# Shaping a nanobody against a DinB family protein

The target is a DinB family protein from Flavobacteriaceae, possibly a single domain of it. Its binding site combines helices and loops, with many aromatic side chains and several charged ones. The binder is a nanobody of 122 residues.

Target sequence: MNVDVIKKQIAIHLDGGKAFMPIQNLITEIPYDKLGIRPHNLPYSIYELFYHIIFAQKDILDYSNSKAYSAANWPKDYWPEKQKPNNEEEWEDLKAQFFRDKESLKTFFTSEENALDDVVLNSTEHTIIRQVLLVIEHNAYHTGQLLLLCRLLEIHDN

Starting nanobody: AVQLQASGGGFVQPGGSLRLSCAASGFTVSDAVMGWFRQAPGKEREFVSAIPGFSGGKYYADSVKGRFTISRDNSKNTVYLQMNSLRAEDTATYYCAAALDIFSKDGRFDYWGQGTQVTVSS

Computed backbone of the complex, before any changes:
């Protein structure tokens, strides 16, 4: 088995978009004034979902490799306290954070120092491969919800 | 099928100790948030403790902090609640519960065991 081929595929799948709508395409087209809308009494807005995606992937990364990892309060800390960003600068910062954190994920999960079957730093049983598959699965799951929200808000008409 | 079997309840004097067990099947406890709740007769069910399988966090209701300890044995797919310095107000049916959707916003526990009785009386 060629580990380099597998790690290349991991990096590609962390970016997404191989058969599904890439999240980066959705988030760059959303009007600021639609970010806080919860259509049809859904329990989250586009802003809330995107915040959650960023928090969860960062938490998975820190659980995997941070000596200073401290468990967040589940479920409250995994979701924002507010329904929309305070201003456009906050929204732009959140998008930038998503891309920076994605690069950190790719660097960690594809590092030659990490075997995919190694148990991660803060676990007694969770492997690096389990953690990366969780991030890929969770991001795909919520990107589908983001696309649905965009369609409900008439942002995405394809 | 998901099943949760709580055991280890009993009769104990104030100041005593008990250890509850919750054996799980149909899922892996380290992939879920496992919790303990209790309900005294005529009262609402209340949160006691929780342990997420994906982090090192352990959570306790204020009424049990310092007296109760939650733990997990992944090889037995079992969570435990060590209850020390028991008081009469700890008398209740204790239920273990599982949340398999660990990223849900509402933090709902979807699966529940039948419970085990704890009675603290002199």

All structures and binding outcomes here come from computation, and none has been measured. Numbering runs sequentially along each chain rather than following an antibody scheme. Every replacement is made in the binder, and each design is compared with the parent sequence, the best one so far.

## G53Y and G56L

In CDR2, G53 grazes target Y63 and H126, and G56 grazes target Y69 and A71. With tyrosine and leucine there, would the binder hold on more firmly?

Prediction: No, less firmly. Y53 meets target R130 and L134, and L56 meets target Y69 and N122, but binder S30 and F54 lose their packing against target E125 and W74, respectively. Replacing flexible glycines may distort the loop.

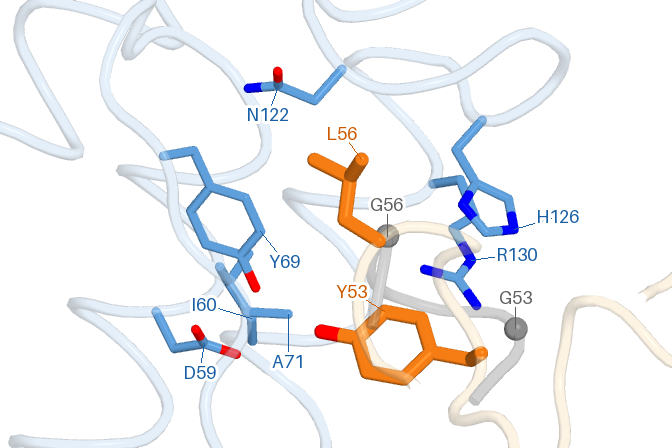
G53Y and G56L near target Y69, N122 and R130, with old side chains gray, new ones orange and target residues blue. Dashes in these pictures mark polar contacts in a single prediction; only those that persist from model to model count as bonds in the text.

## K58T

K58, in CDR2, has no lasting contact with the target. Does K58T disrupt association?

Prediction: No, association is essentially unaffected. Threonine finds no steady partner either, which probably explains the indifference. The parent sequence keeps its lysine.

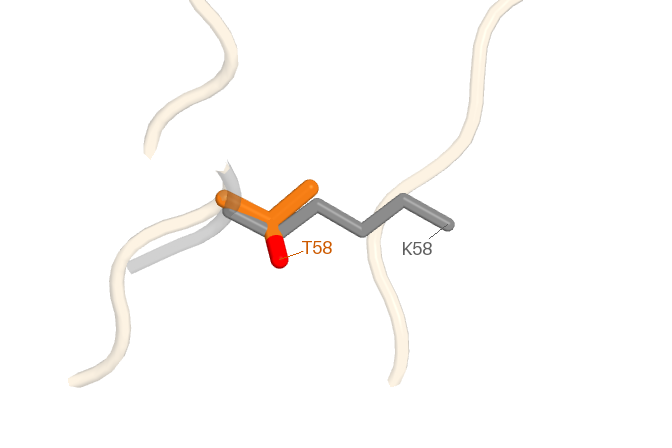
K58T, with no target residue close enough to draw.

## A99M and S104I

In CDR3, A99 rests against target W74, while S104 brushes target P75 and W79. What affinity change is expected from A99M with S104I?

Prediction: A decrease. No reliable bound arrangement emerges. Crowding is plausible, but either replacement could be responsible.

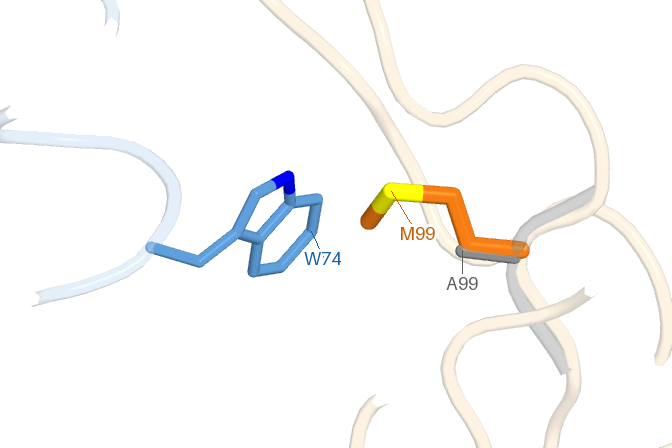
A99M beside target W74.

## F103Y and G107M

In CDR3, F103 nestles among target H52, A56, Y78 and H138, and G107 skims target W74 and P75. Would F103Y with G107M give a firmer hold?

Prediction: No, a far weaker one. The binder cannot be placed with confidence. A buried hydroxyl or the added bulk of methionine might be the cause.

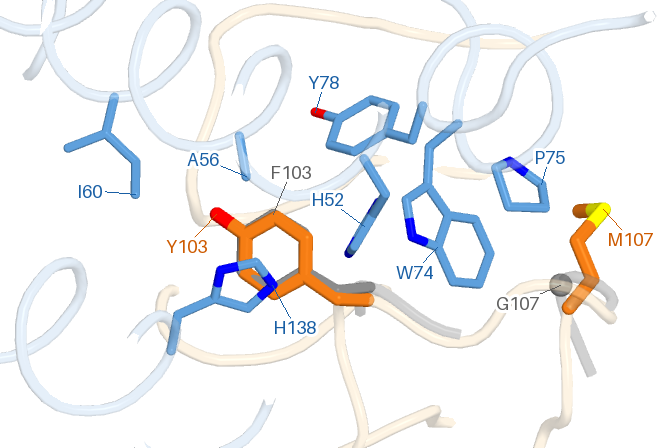
F103Y and G107M with target H52, W74, P75, Y78 and H138.

## V33F

V33, in CDR1, lies against target W74. Does V33F disrupt association?

Prediction: Yes, association is disrupted, and the bound geometry is uncertain. Binder F54, A99 and F109 already press on the same tryptophan, so another ring may not fit.

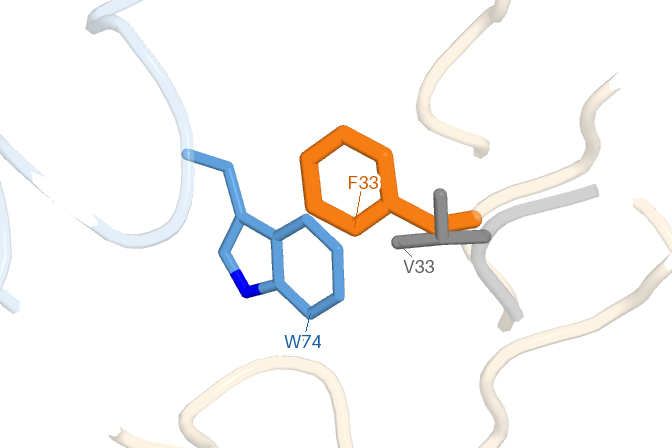
V33F beside target W74.

## I102F and K105F

In CDR3, the backbone of I102 hydrogen-bonds to target W74. K105 forms a salt bridge with target E48, bonds to the target's P43 backbone and lies along its W79. How should affinity change if both become phenylalanine?

Prediction: A large decrease. There is no dependable complex to inspect. Phenylalanine cannot reproduce the lysine's polar bonds, a likely cost, though I102F may contribute too.

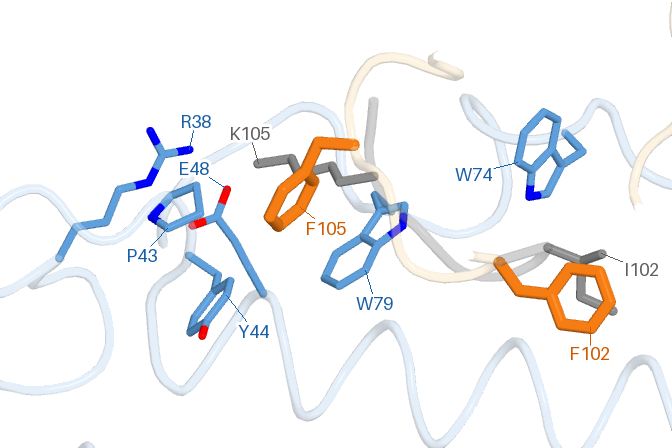
I102F and K105F with target P43, E48, W74 and W79.

## S55N and K105R

S55, in CDR2, touches target Y69, while K105 pairs with target E48 near the like-charged target R38. With S55N and K105R, would the binder hold on more firmly?

Prediction: Yes, more firmly, and this design becomes the parent sequence. N55 adds packing against target A71 and hydrogen bonds to target Y78 and the A72 backbone. R105 retains the lysine's contacts and also bonds to the target's P80 backbone. Both side chains offer more hydrogen-bonding groups, so either or both could supply the gain.

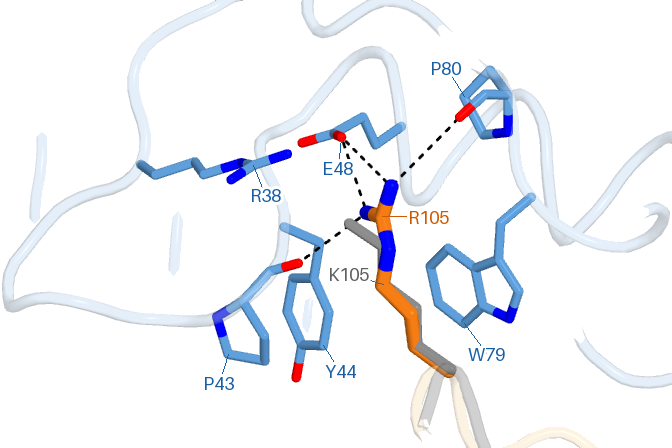
K105R among target R38, P43, E48, W79 and P80.

## F103W

F103 sits against target H52, A56, Y78 and H138. Does the larger ring of F103W disrupt association?

Prediction: No, association is about the same. Tryptophan keeps those neighbors and reaches target I60, suggesting spare room that brings little reward when filled. Phenylalanine stays.

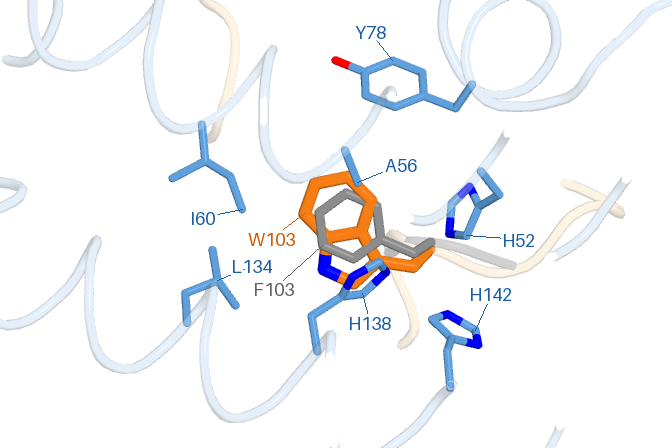
F103W among target H52, A56, I60, Y78 and H138.

## S30I and F54M

S30, in CDR1, hydrogen-bonds to target E125, and F54, in CDR2, leans on target W74 and Y78. What affinity change is expected from S30I with F54M?

Prediction: None to speak of, so neither is kept. Methionine covers the same two rings. Target E125 loses hydrogen bonds from binder positions 30 and 74 but gains a salt bridge with binder R72, and the binder's G53 backbone bonds to target R130. These exchanges may cancel.

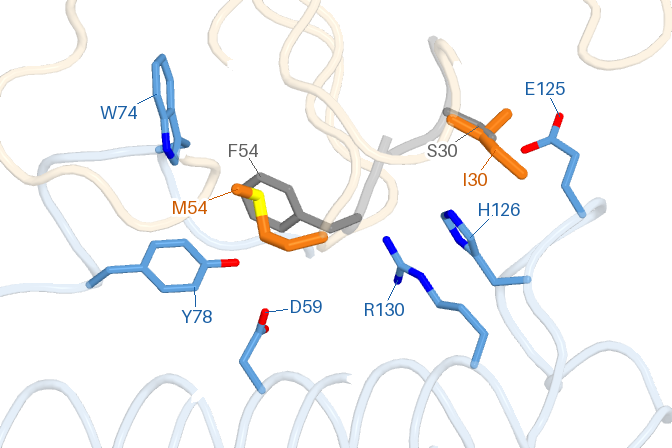
S30I and F54M with target W74, Y78, E125 and H126.

## N55F

N55 hydrogen-bonds to the target's Y78 and A72 backbone. Would phenylalanine grip this aromatic neighborhood more firmly?

Prediction: No, far less firmly. F55 makes only glancing contacts, and binder F54 comes away from target W74 and Y78. The ring apparently sacrifices the amide's bonds without finding a snug seat.

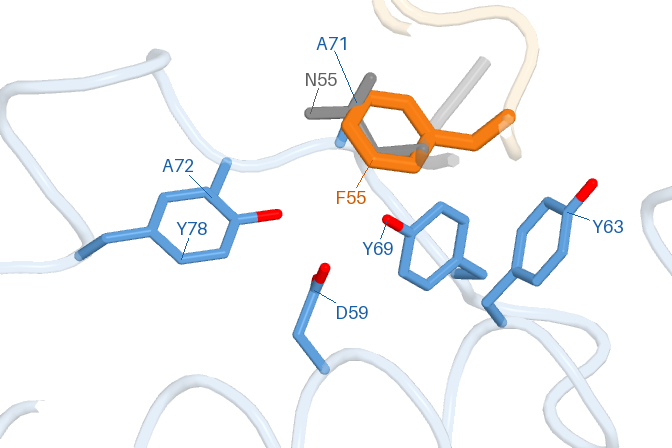
N55F near target Y63, Y69, A72 and Y78.

## S30D

S30 bonds to target E125 and, through its backbone, to target H126. Does S30D disrupt association?

Prediction: No, association is promoted, and D30 joins the parent sequence. It leaves target E125, packs and hydrogen-bonds with target H126, and forms a salt bridge with target R130, which binder D31 gives up. Position 30 may be the better place from which to pair with that arginine.

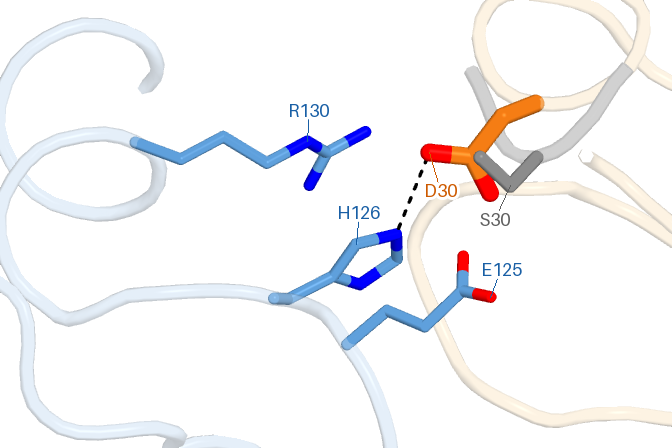
S30D with target E125, H126 and R130.

## P52I and A99F

P52, in CDR2, has no steady target partner, while A99 touches target W74. How should affinity respond to P52I with A99F?

Prediction: It falls. Both new side chains reach target W74, but binder D30 loses its salt bridge and R105 its bond to target P80. Extra bulk around the tryptophan may shift the binder.

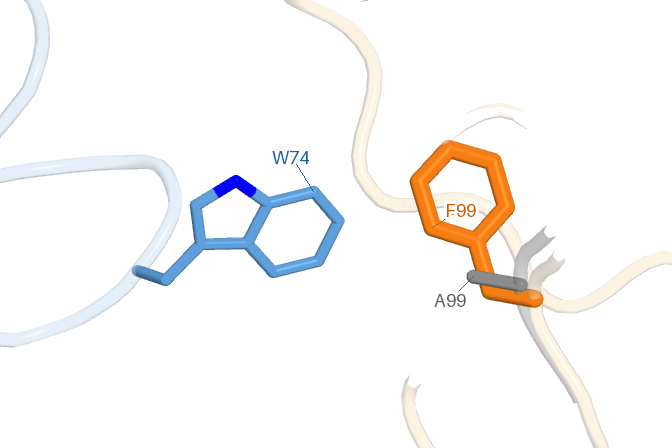
A99F beside target W74.

## P52I

Here P52, which lacks a lasting target contact, changes while A99 stays. Would P52I alone give a firmer hold?

Prediction: No, a weaker one. I52 meets target W74 as binder Y59 loses its packing there, and new contacts form with target Y63 and R130. The contacts do not readily explain the decline; proline may help shape the loop.

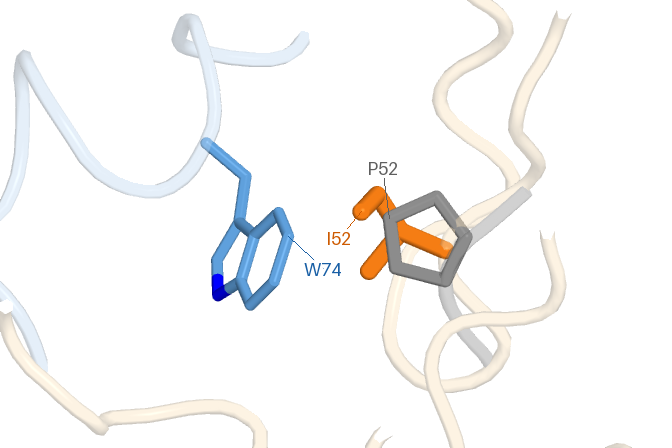
P52I beside target W74.

## N55F and G107M

N55 now hydrogen-bonds with target Y69, A72 and Y78, and G107 lightly touches target W74 and P75. Does N55F with G107M disrupt association?

Prediction: Yes, severely. F55 settles against target I60 and Y78, and M107 against target W74 and P75. This packing seemingly cannot repay the lost hydrogen bonds, in keeping with N55F alone.

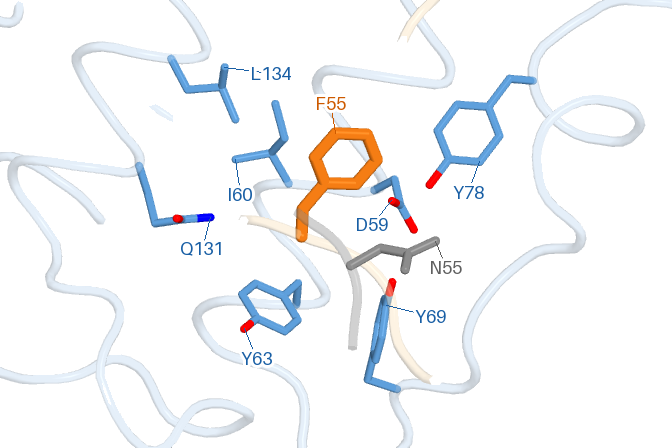
N55F near target I60, Y63 and Y78.

## N55Y and R105P

N55 bonds to target Y69, A72 and Y78, and R105 to target P43, E48 and P80. What affinity change is expected from N55Y with R105P?

Prediction: A large decrease, with no trustworthy placement of the binder. Both polar networks are probably damaged, and proline may also bend CDR3.

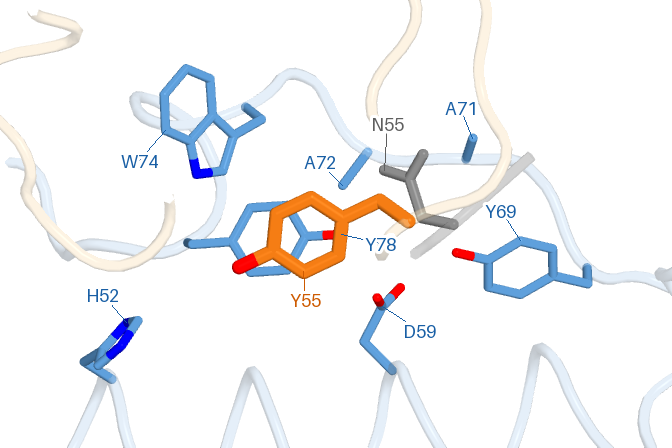
N55Y laid onto the parent sequence's pose, near target Y69, A72 and Y78.

## N55V

The amide of N55 links the target's A72 backbone and Y78. Would valine, similar in size, hold on more firmly?

Prediction: No, far less firmly. V55 touches target I60 and Y63 but makes no hydrogen bonds to the target. This suggests that polarity matters here, beyond size alone.

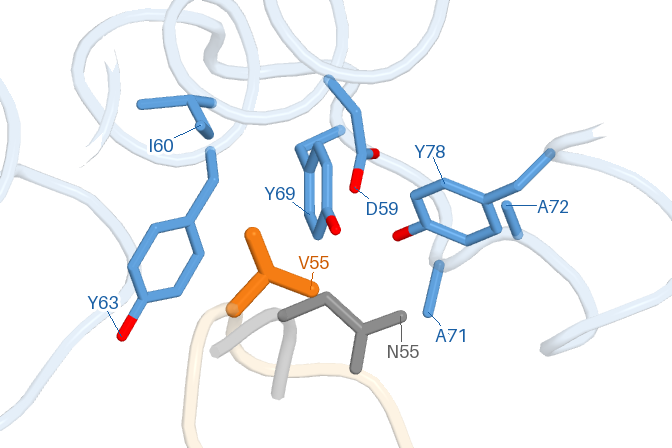
N55V among target I60, Y63, A72 and Y78.

## V33L

V33 contacts target W74, and leucine is just one carbon larger. Does V33L disrupt association?

Prediction: Yes, association is disrupted. L33 still touches the tryptophan, but binder A99 no longer does. As with V33F, space appears tight.

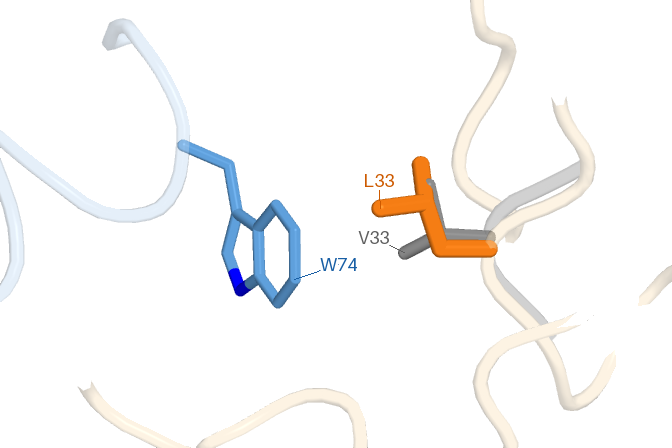
V33L beside target W74.

## The resulting nanobody

The best design carries S30D, S55N and K105R. It is predicted to bind far better than the starting nanobody, with moderate confidence in the modelled interface.

Final sequence: AVQLQASGGGFVQPGGSLRLSCAASGFTVDDAVMGWFRQAPGKEREFVSAIPGFNGGKYYADSVKGRFTISRDNSKNTVYLQMNSLRAEDTATYYCAAALDIFSRDGRFDYWGQGTQVTVSS

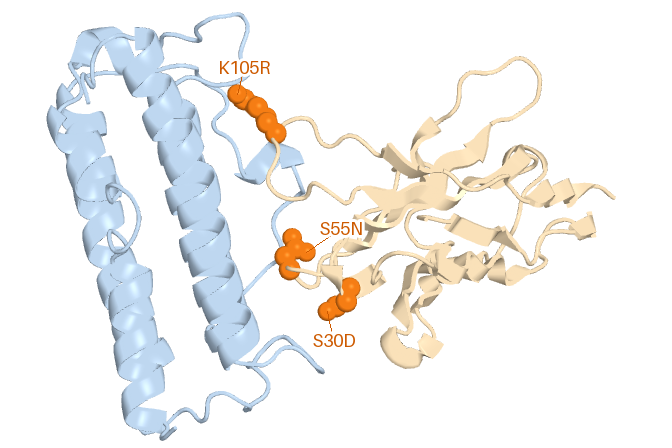
The final complex, with the target pale blue, the binder pale orange, and binder D30, N55 and R105 as orange spheres.

## What this target wants from a binder

The predictions favor three polar anchors on the binder: aspartate at 30 for target H126 and R130, asparagine at 55 for target A72 and Y78, and a long, positive side chain at 105 for target E48 and the nearby backbone. Arginine fills that last role, though its benefit is never separated from that of S55N.

They also favor preserving the fit around target W74, built from binder V33, F54, Y59, A99, I102 and F109. Positions 33 and 99 appear to need small side chains, while 54 accepts methionine, at least alongside S30I. Phenylalanine or tryptophan suits binder position 103, against the target's helices.

The modelled outcomes argue against hydrophobic or aromatic side chains at 55, enlarging V33 and exchanging P52 for isoleucine. Removing the charge at 105 and adding bulk at G53, G56, A99 or G107 also look unfavorable, though that evidence comes only from paired replacements.